Target, a LytTR family transcriptional regulator from Paenibacillus: MVLTTRPTEVIVIKIIGVKADNRQGDDSDFSVFALESVNYINVRRPGKTSDLVPVYHTSDGSFMPLLTLRDISTALKAYGFSYYDRSTIINNARVTKVTPTEEGQMLKFVDDVEIIVAKKSRM

Starting binder, a 70-residue minibinder: SLAELIERAERLLAQINEVADGVEETLRRQAESGKPSTPEIIRKFFRALRKNSRLNYELLVTLGKIKAAQ

A model of the two together, with the target as the first chain:
Amino acid sequence: MVLTTRPTEVIVIKIIGVKADNRQGDDSDFSVFALESVNYINVRRPGKTSDLVPVYHTSDGSFMPLLTLRDISTALKAYGFSYYDRSTIINNARVTKVTPTEEGQMLKFVDDVEIIVAKKSRM
Amino acid sequence: SLAELIERAERLLAQINEVADGVEETLRRQAESGKPSTPEIIRKFFRALRKNSRLNYELLVTLGKIKAAQ
Repeated sequence: MVLTTRPTEVIVIKIIGVKADNRQGDDSDFSVFALESVNYINVRRPGKTSDLVPVYHTSDGSFMPLLTLRDISTALKAYGFSYYDRSTIINNARVTKVTPTEEGQMLKFVDDVEIIVAKKSRM
Repeated sequence: SLAELIERAERLLAQINEVADGVEETLRRQAESGKPSTPEIIRKFFRALRKNSRLNYELLVTLGKIKAAQ
């Protein structure tokens, strides 16, 4: 008698973040989004003297959770996220097309968002 | 052990959802009431964000260990 396999477990990981742009300065700046909606993560320096802050770019907007890029990279390594360079992490599961360009590569994601990433240099 | 990792992941996920659901509910109530934000609500949201970020990190590391053990 063959036992049935467990149903595929679907894990929705909810992340709380603050809008990266168009902030109102109130509680409406906060949002909850799913990890699965994230296309890529890069960094931004919010002020001239500030440290770099990771920015999650999702289908629903761009948000800043309070983790370092290193912590994010460590946590997401097993899930198809990988560094493109030391300031950008790509969710490879959401990339649908890669097109060489004169400046590097164009990445297209499942939600039709496109970004251009620079040519990799010696790292 | 694998069983211990699975139990930890389930506990972490429950905590993540509880924190996130609390923020979503508060956001809904604020939108419905039309009341302006207060410093207390903003501080609560930053604490929730910080807790959620740490729990997400721990969950994803734990899930990676489970995947490697299978």

The site comprised target strand residues K14 to V18, F30 and V32, loops around I13, D26 and L66, and helical residues including D27 and the stretch from D71 to Y79. The binder met it with two helices and their connecting loop. All structures, and every gain, loss or neutral effect described here, were estimated by computation rather than measured.

With the starting binder as parent, I42N reduced predicted binding. In helix 2, I42 had rested against target D26 and D27. The variant could not be placed reliably on the target, leaving the cause unresolved, and the edit was dropped.

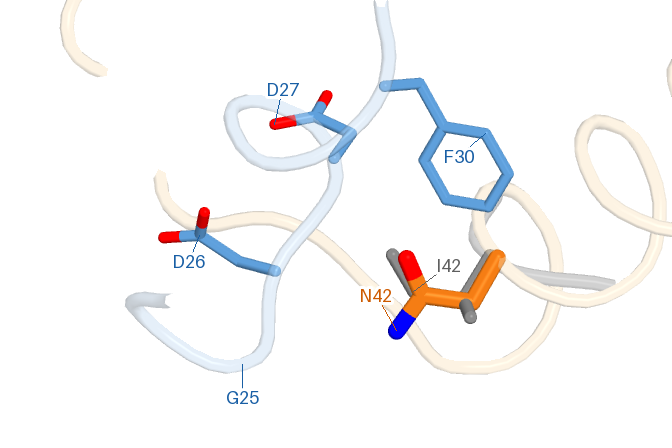
Binder edit I42N near target D26, D27 and F30, with the old side chain in gray, the new one in orange and target residues in blue. Throughout, dashed lines are the polar contacts of just the one model drawn; some don't hold up in repeat predictions, and the text doesn't count them.

F45H+F46W was predicted to stabilize the complex greatly. Binder F45 had lain against target D27 and F30; histidine kept the aromatic contact and donated a hydrogen bond to the aspartate. Binder W46 met target V18 and F30, as F46 had, but with a larger ring system. Better polar matching and broader nonpolar cover may both have helped, although neither edit was tested alone. This variant became the parent.

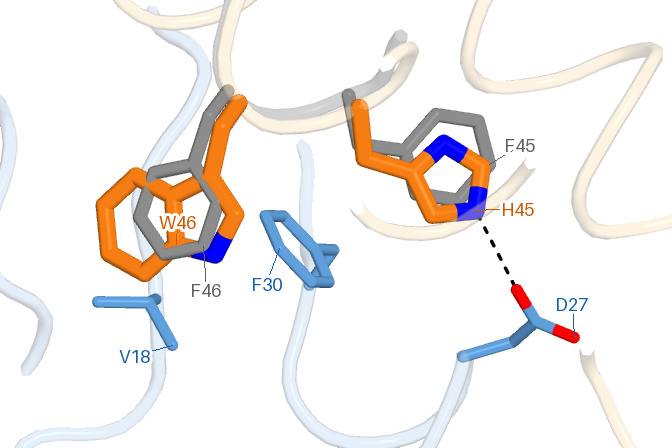
F45H+F46W beside target V18, D27 and F30.

The modelled interface improved with A20V+V61K. In helix 1, V20 retained alanine's contacts with target K14 and V32 and also reached target I16. In helix 2, V61 had only grazed target A75, and K61 found no lasting partner. Fuller packing at position 20 seemed the likelier contributor, despite the loss of a salt bridge between binder D21 and target K14. Both edits were carried forward.

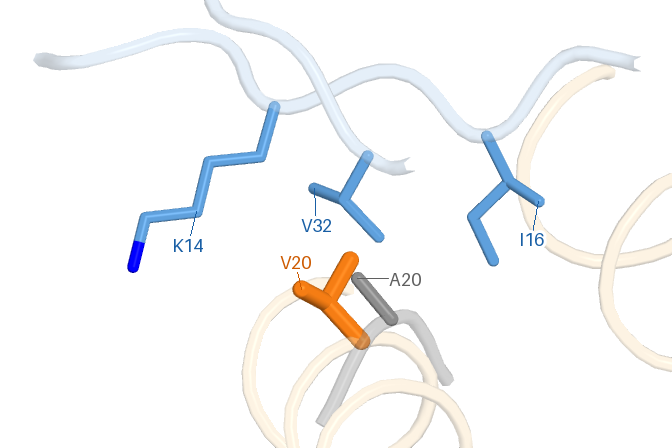
A20V with target K14, I16 and V32.

L2P+N56R was predicted to destabilize the complex severely and was discarded. Binder L2 had made no steady contact, whereas N56 had hydrogen-bonded to the backbone of target K14. No reliable binding mode emerged. Arginine may have been too long for this site, though an effect of proline near the start of helix 1 could not be excluded.

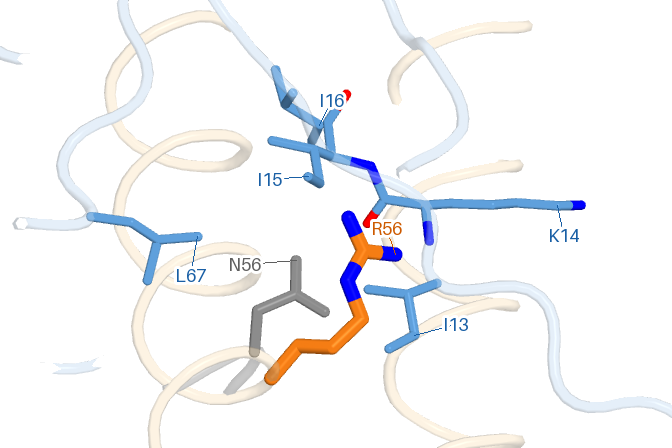
N56R, superimposed on the parent's pose, near target I13 to I16 and L67.

N56V outperformed the parent in silico and replaced it. Valine gave up the hydrogen bond to target K14 and nestled against target I13, I15 and L67, while binder L59 and L60 gained contacts with target I13 and L76, respectively. These aliphatic surroundings apparently suited a compact hydrophobic side chain better than an amide, even a hydrogen-bonded one.

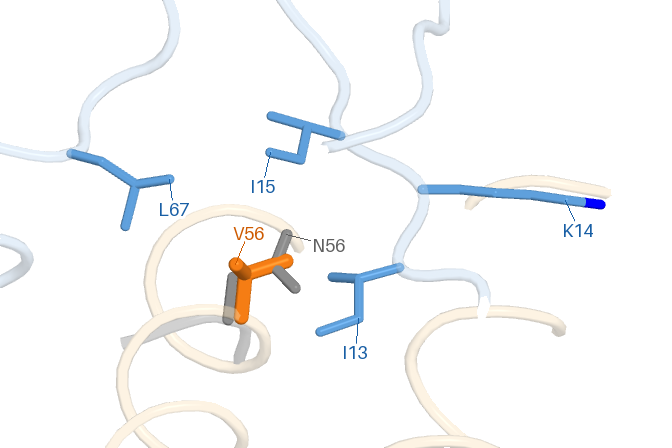
N56V among target I13, K14, I15 and L67.

For L49V+N52W, predicted binding was sharply reduced, and the parent was retained. Binder L49 had spanned target I16, G17, F30, P65 and L66, of which valine reached only F30 and L66. Binder N52 had hydrogen-bonded to the backbone of target K14 and I16; tryptophan lost those bonds while adding contacts with target P65 and L67. The binder also shifted on the target. Either edit could have been responsible.

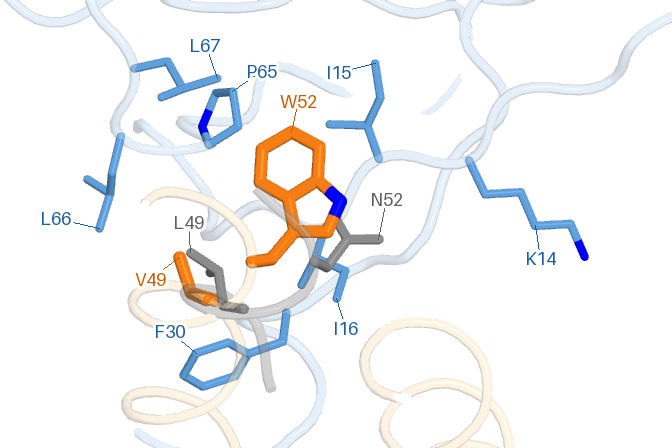
L49V+N52W with target K14 to I16, F30 and P65 to L67.

A48V+Y57Q left predicted binding essentially unchanged and was not adopted. Binder position 48 only brushed target I16 with either side chain, and Q57 lay against target D71 as tyrosine had. The aromatic ring therefore appeared dispensable.

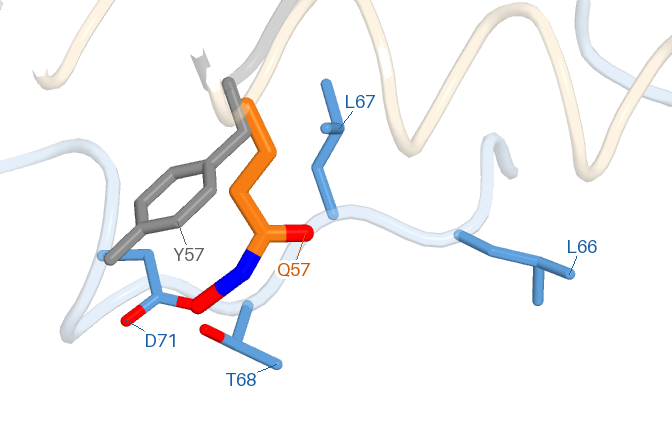
Y57Q near target L66, L67, T68 and D71.

With I42R+V56S, the modelled interface deteriorated, and neither edit was kept. Binder I42 had contacted target D26 and F30, whereas arginine just skimmed target D27. Serine exchanged the packing of binder V56 against target I13, I15 and L67 for glancing contacts along target I13 to I15. Both edits removed nonpolar contact, so this variant alone could not separate their effects.

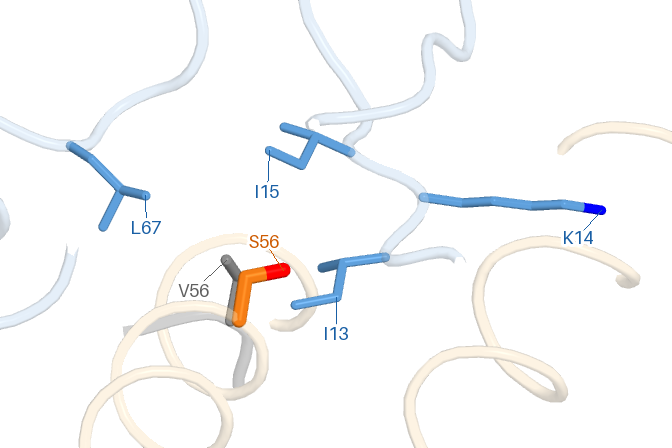
V56S with target I13, K14, I15 and L67.

N52I+Q70S was expected to reduce affinity greatly and was set aside. The variant had no dependable placement on the target. Binder Q70, the last residue, had lacked a steady partner, so suspicion fell on N52I: isoleucine cannot reproduce the amide's hydrogen bonds to the backbone of target K14 and I16.

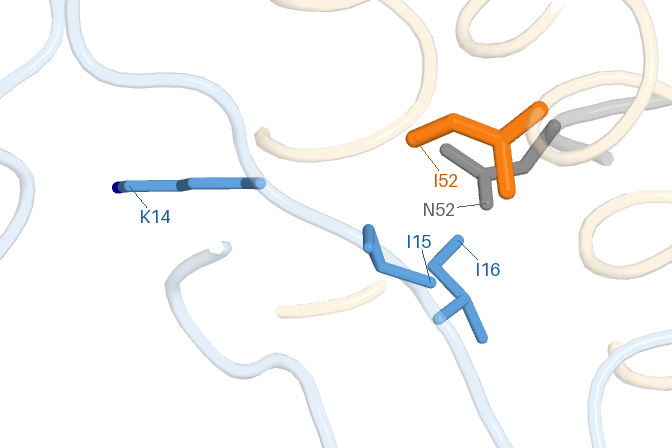
N52I beside target K14, I15 and I16.

L27A+A48T performed about as well as the parent in silico and did not replace it. Shortening binder L27 removed its contacts with target D27 and F30, while T48, like alanine, scarcely reached target I16. New contacts from binder S37 and I42 around target D26 and D27 may have compensated.

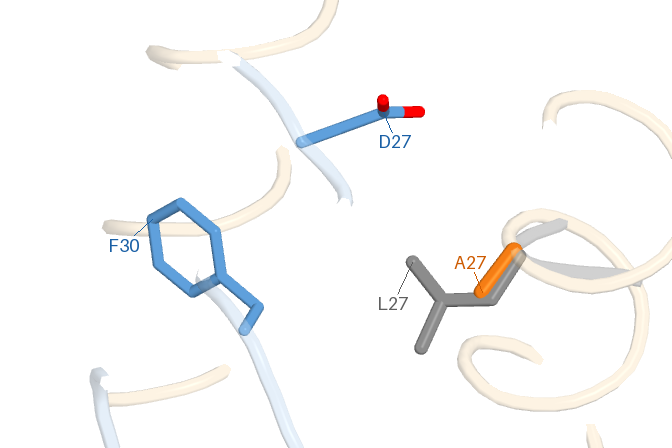
L27A near target D27 and F30.

L49Q+Q70S underperformed in silico by a wide margin and was rejected. Binder Q49 still touched target I16 and L66 and hydrogen-bonded to the backbone of target M64, but lost leucine's contacts with target G17, F30 and P65. The new bond probably did not repay the cost of placing an amide in a nonpolar patch. Binder position 70 remained unengaged, although Q70S was never tested alone.

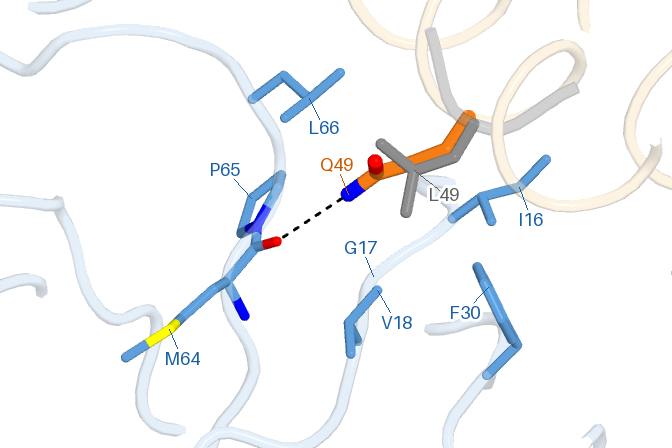
L49Q among target I16 to V18, F30 and M64 to L66.

S53Q was predicted to destabilize the complex, so serine was kept. Binder S53 had hydrogen-bonded to the backbone of target L66 and touched target L66 and L67. Glutamine preserved these interactions, adding a backbone bond to target L67 and contact with target P65. These gains did not explain the result, but binder V56 lost contact with target L67, suggesting that the longer side chain disturbed neighbouring packing.

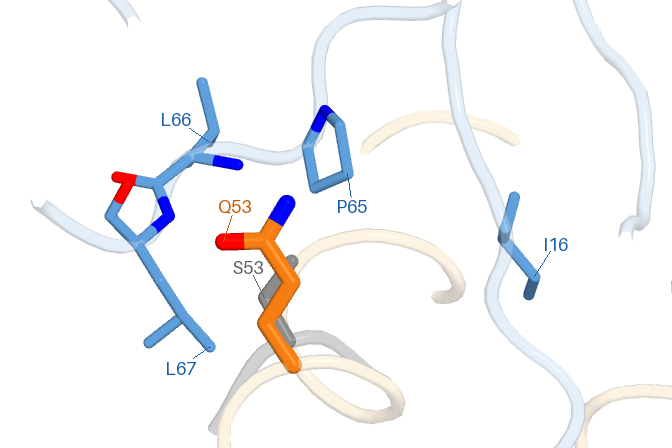
S53Q with target I16, P65, L66 and L67.

Predicted binding was about the same for I42R+E58M, and the parent stood. Arginine traded the packing of binder I42 against target D26 and F30 for marginal contact with target D27 and F30. Neither glutamate nor methionine at binder position 58 engaged the target. This tolerance pointed to V56S as the likelier liability in I42R+V56S.

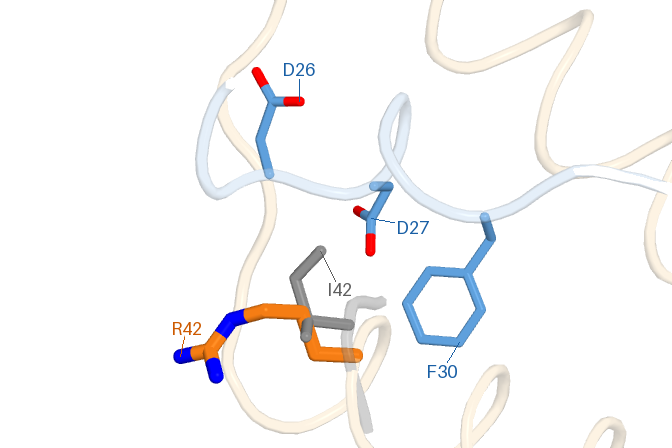
I42R near target D26, D27 and F30.

I42K had no appreciable effect on expected affinity and was not taken forward. Lysine lost isoleucine's contacts with target D26 and F30 but hydrogen-bonded to the backbone of target G25, possibly an even exchange.

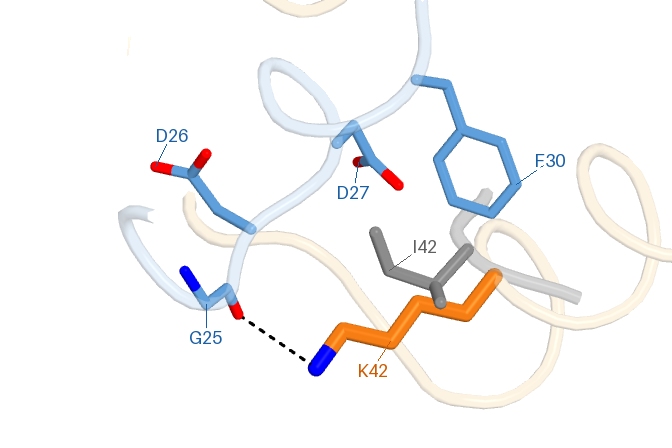
I42K beside target G25, D26, D27 and F30.

I42V was neutral in silico, leaving the parent in place. The smaller side chain stayed against target D26 and touched target D27 instead of F30. Binder position 42 thus accepted varied chemistry in this background; the earlier I42N result, obtained in the starting binder, remained unexplained.

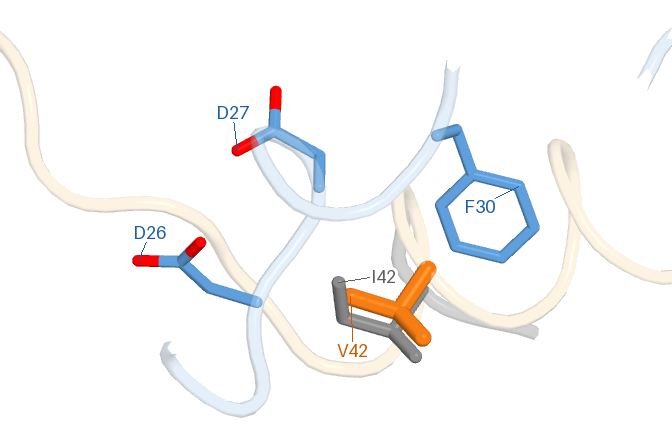
I42V with target D26, D27 and F30.

For Q30Y+I42K, predicted binding was effectively unchanged, and neither edit was retained. Binder Q30 had hydrogen-bonded to target D27, whereas tyrosine made no persistent contact. Binder K42 again bonded to the backbone of target G25. As I42K alone had been neutral, the glutamine's hydrogen bond appeared to contribute little.

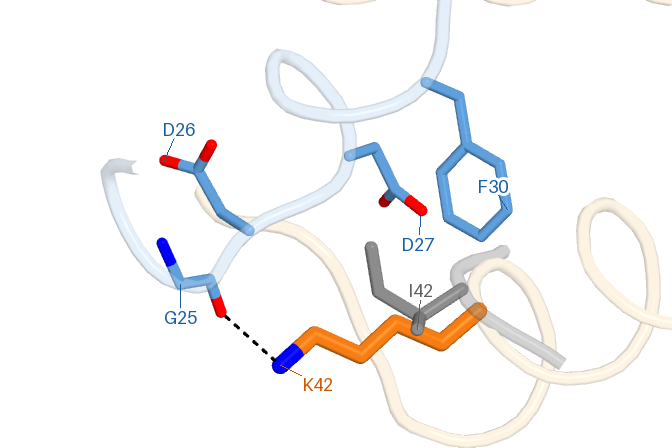
I42K near target G25 to D27 and F30.

L49M roughly matched the parent in silico and was not adopted. Methionine kept leucine's contacts with target I16, G17, F30 and L66, and reached target V18 in place of P65. A flexible nonpolar side chain of similar volume seemed able to fill the same space.

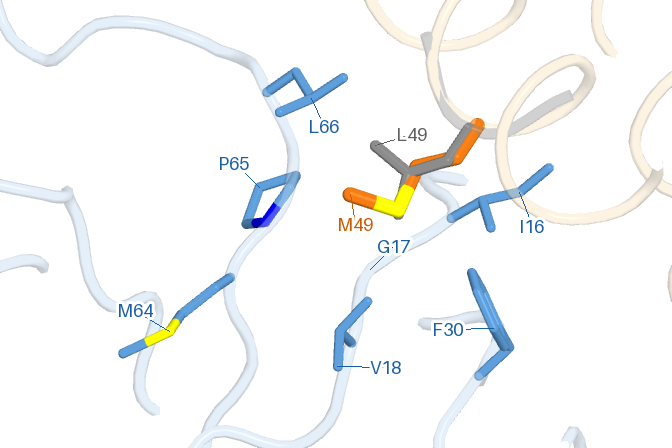
L49M among target I16 to V18, F30 and M64 to L66.

V23F+K65Q was expected to reduce affinity and was dropped. Binder V23 had touched only target I16, and phenylalanine extended to target F30 and V32 as well. However, binder L27 lost contact with target F30, and binder Q30 with target D27, so the ring may have displaced this end of helix 1. Binder position 65 had no steady contact before or after.

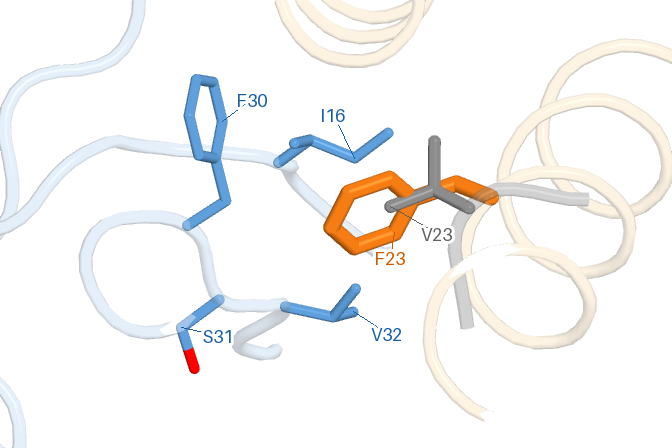
V23F with target I16, F30, S31 and V32.

The best design overall was A20V+F45H+F46W+N56V+V61K, which far outperformed the starting binder in silico and had a confidently modelled interface.

Final binder: SLAELIERAERLLAQINEVVDGVEETLRRQAESGKPSTPEIIRKHWRALRKNSRLVYELLKTLGKIKAAQ

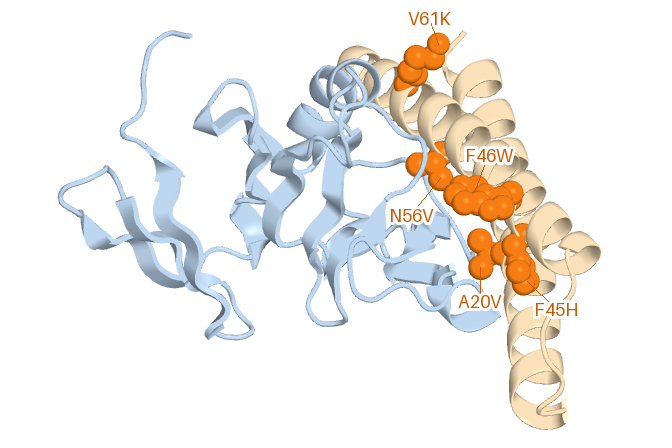
The final complex, with the target in pale blue, the binder in pale orange and side chains that differ from the start as orange spheres.

The predictions favored an interface carried mainly by binder helix 2. They preferred leucine or methionine at position 49, between target I16, F30 and L66, and a compact hydrophobe, valine, at 56, against target I13, I15 and L67. Short polar side chains suited the target backbone: binder N52 bonded to target K14 and I16, and binder S53 to target L66. The binder pair H45 and W46 was favored around target V18, D27 and F30. In helix 1, valines at 20 and 23 covered target I16, although V20 was only assessed together with K61.

The predictions argued against glutamine at binder position 53 and, in the starting background, asparagine at 42. With less certainty, because the edits came in pairs, they also disfavored valine or glutamine at 49, hydrophobic replacements at 52, serine or arginine at 56, and phenylalanine at 23. Binder positions 27, 30, 48, 57 and 58 tolerated the edits tried, as did 42 for the most part. Additional contacts or hydrogen bonds did not by themselves improve predicted binding; side chains apparently had to match the size and polarity of their part of the site.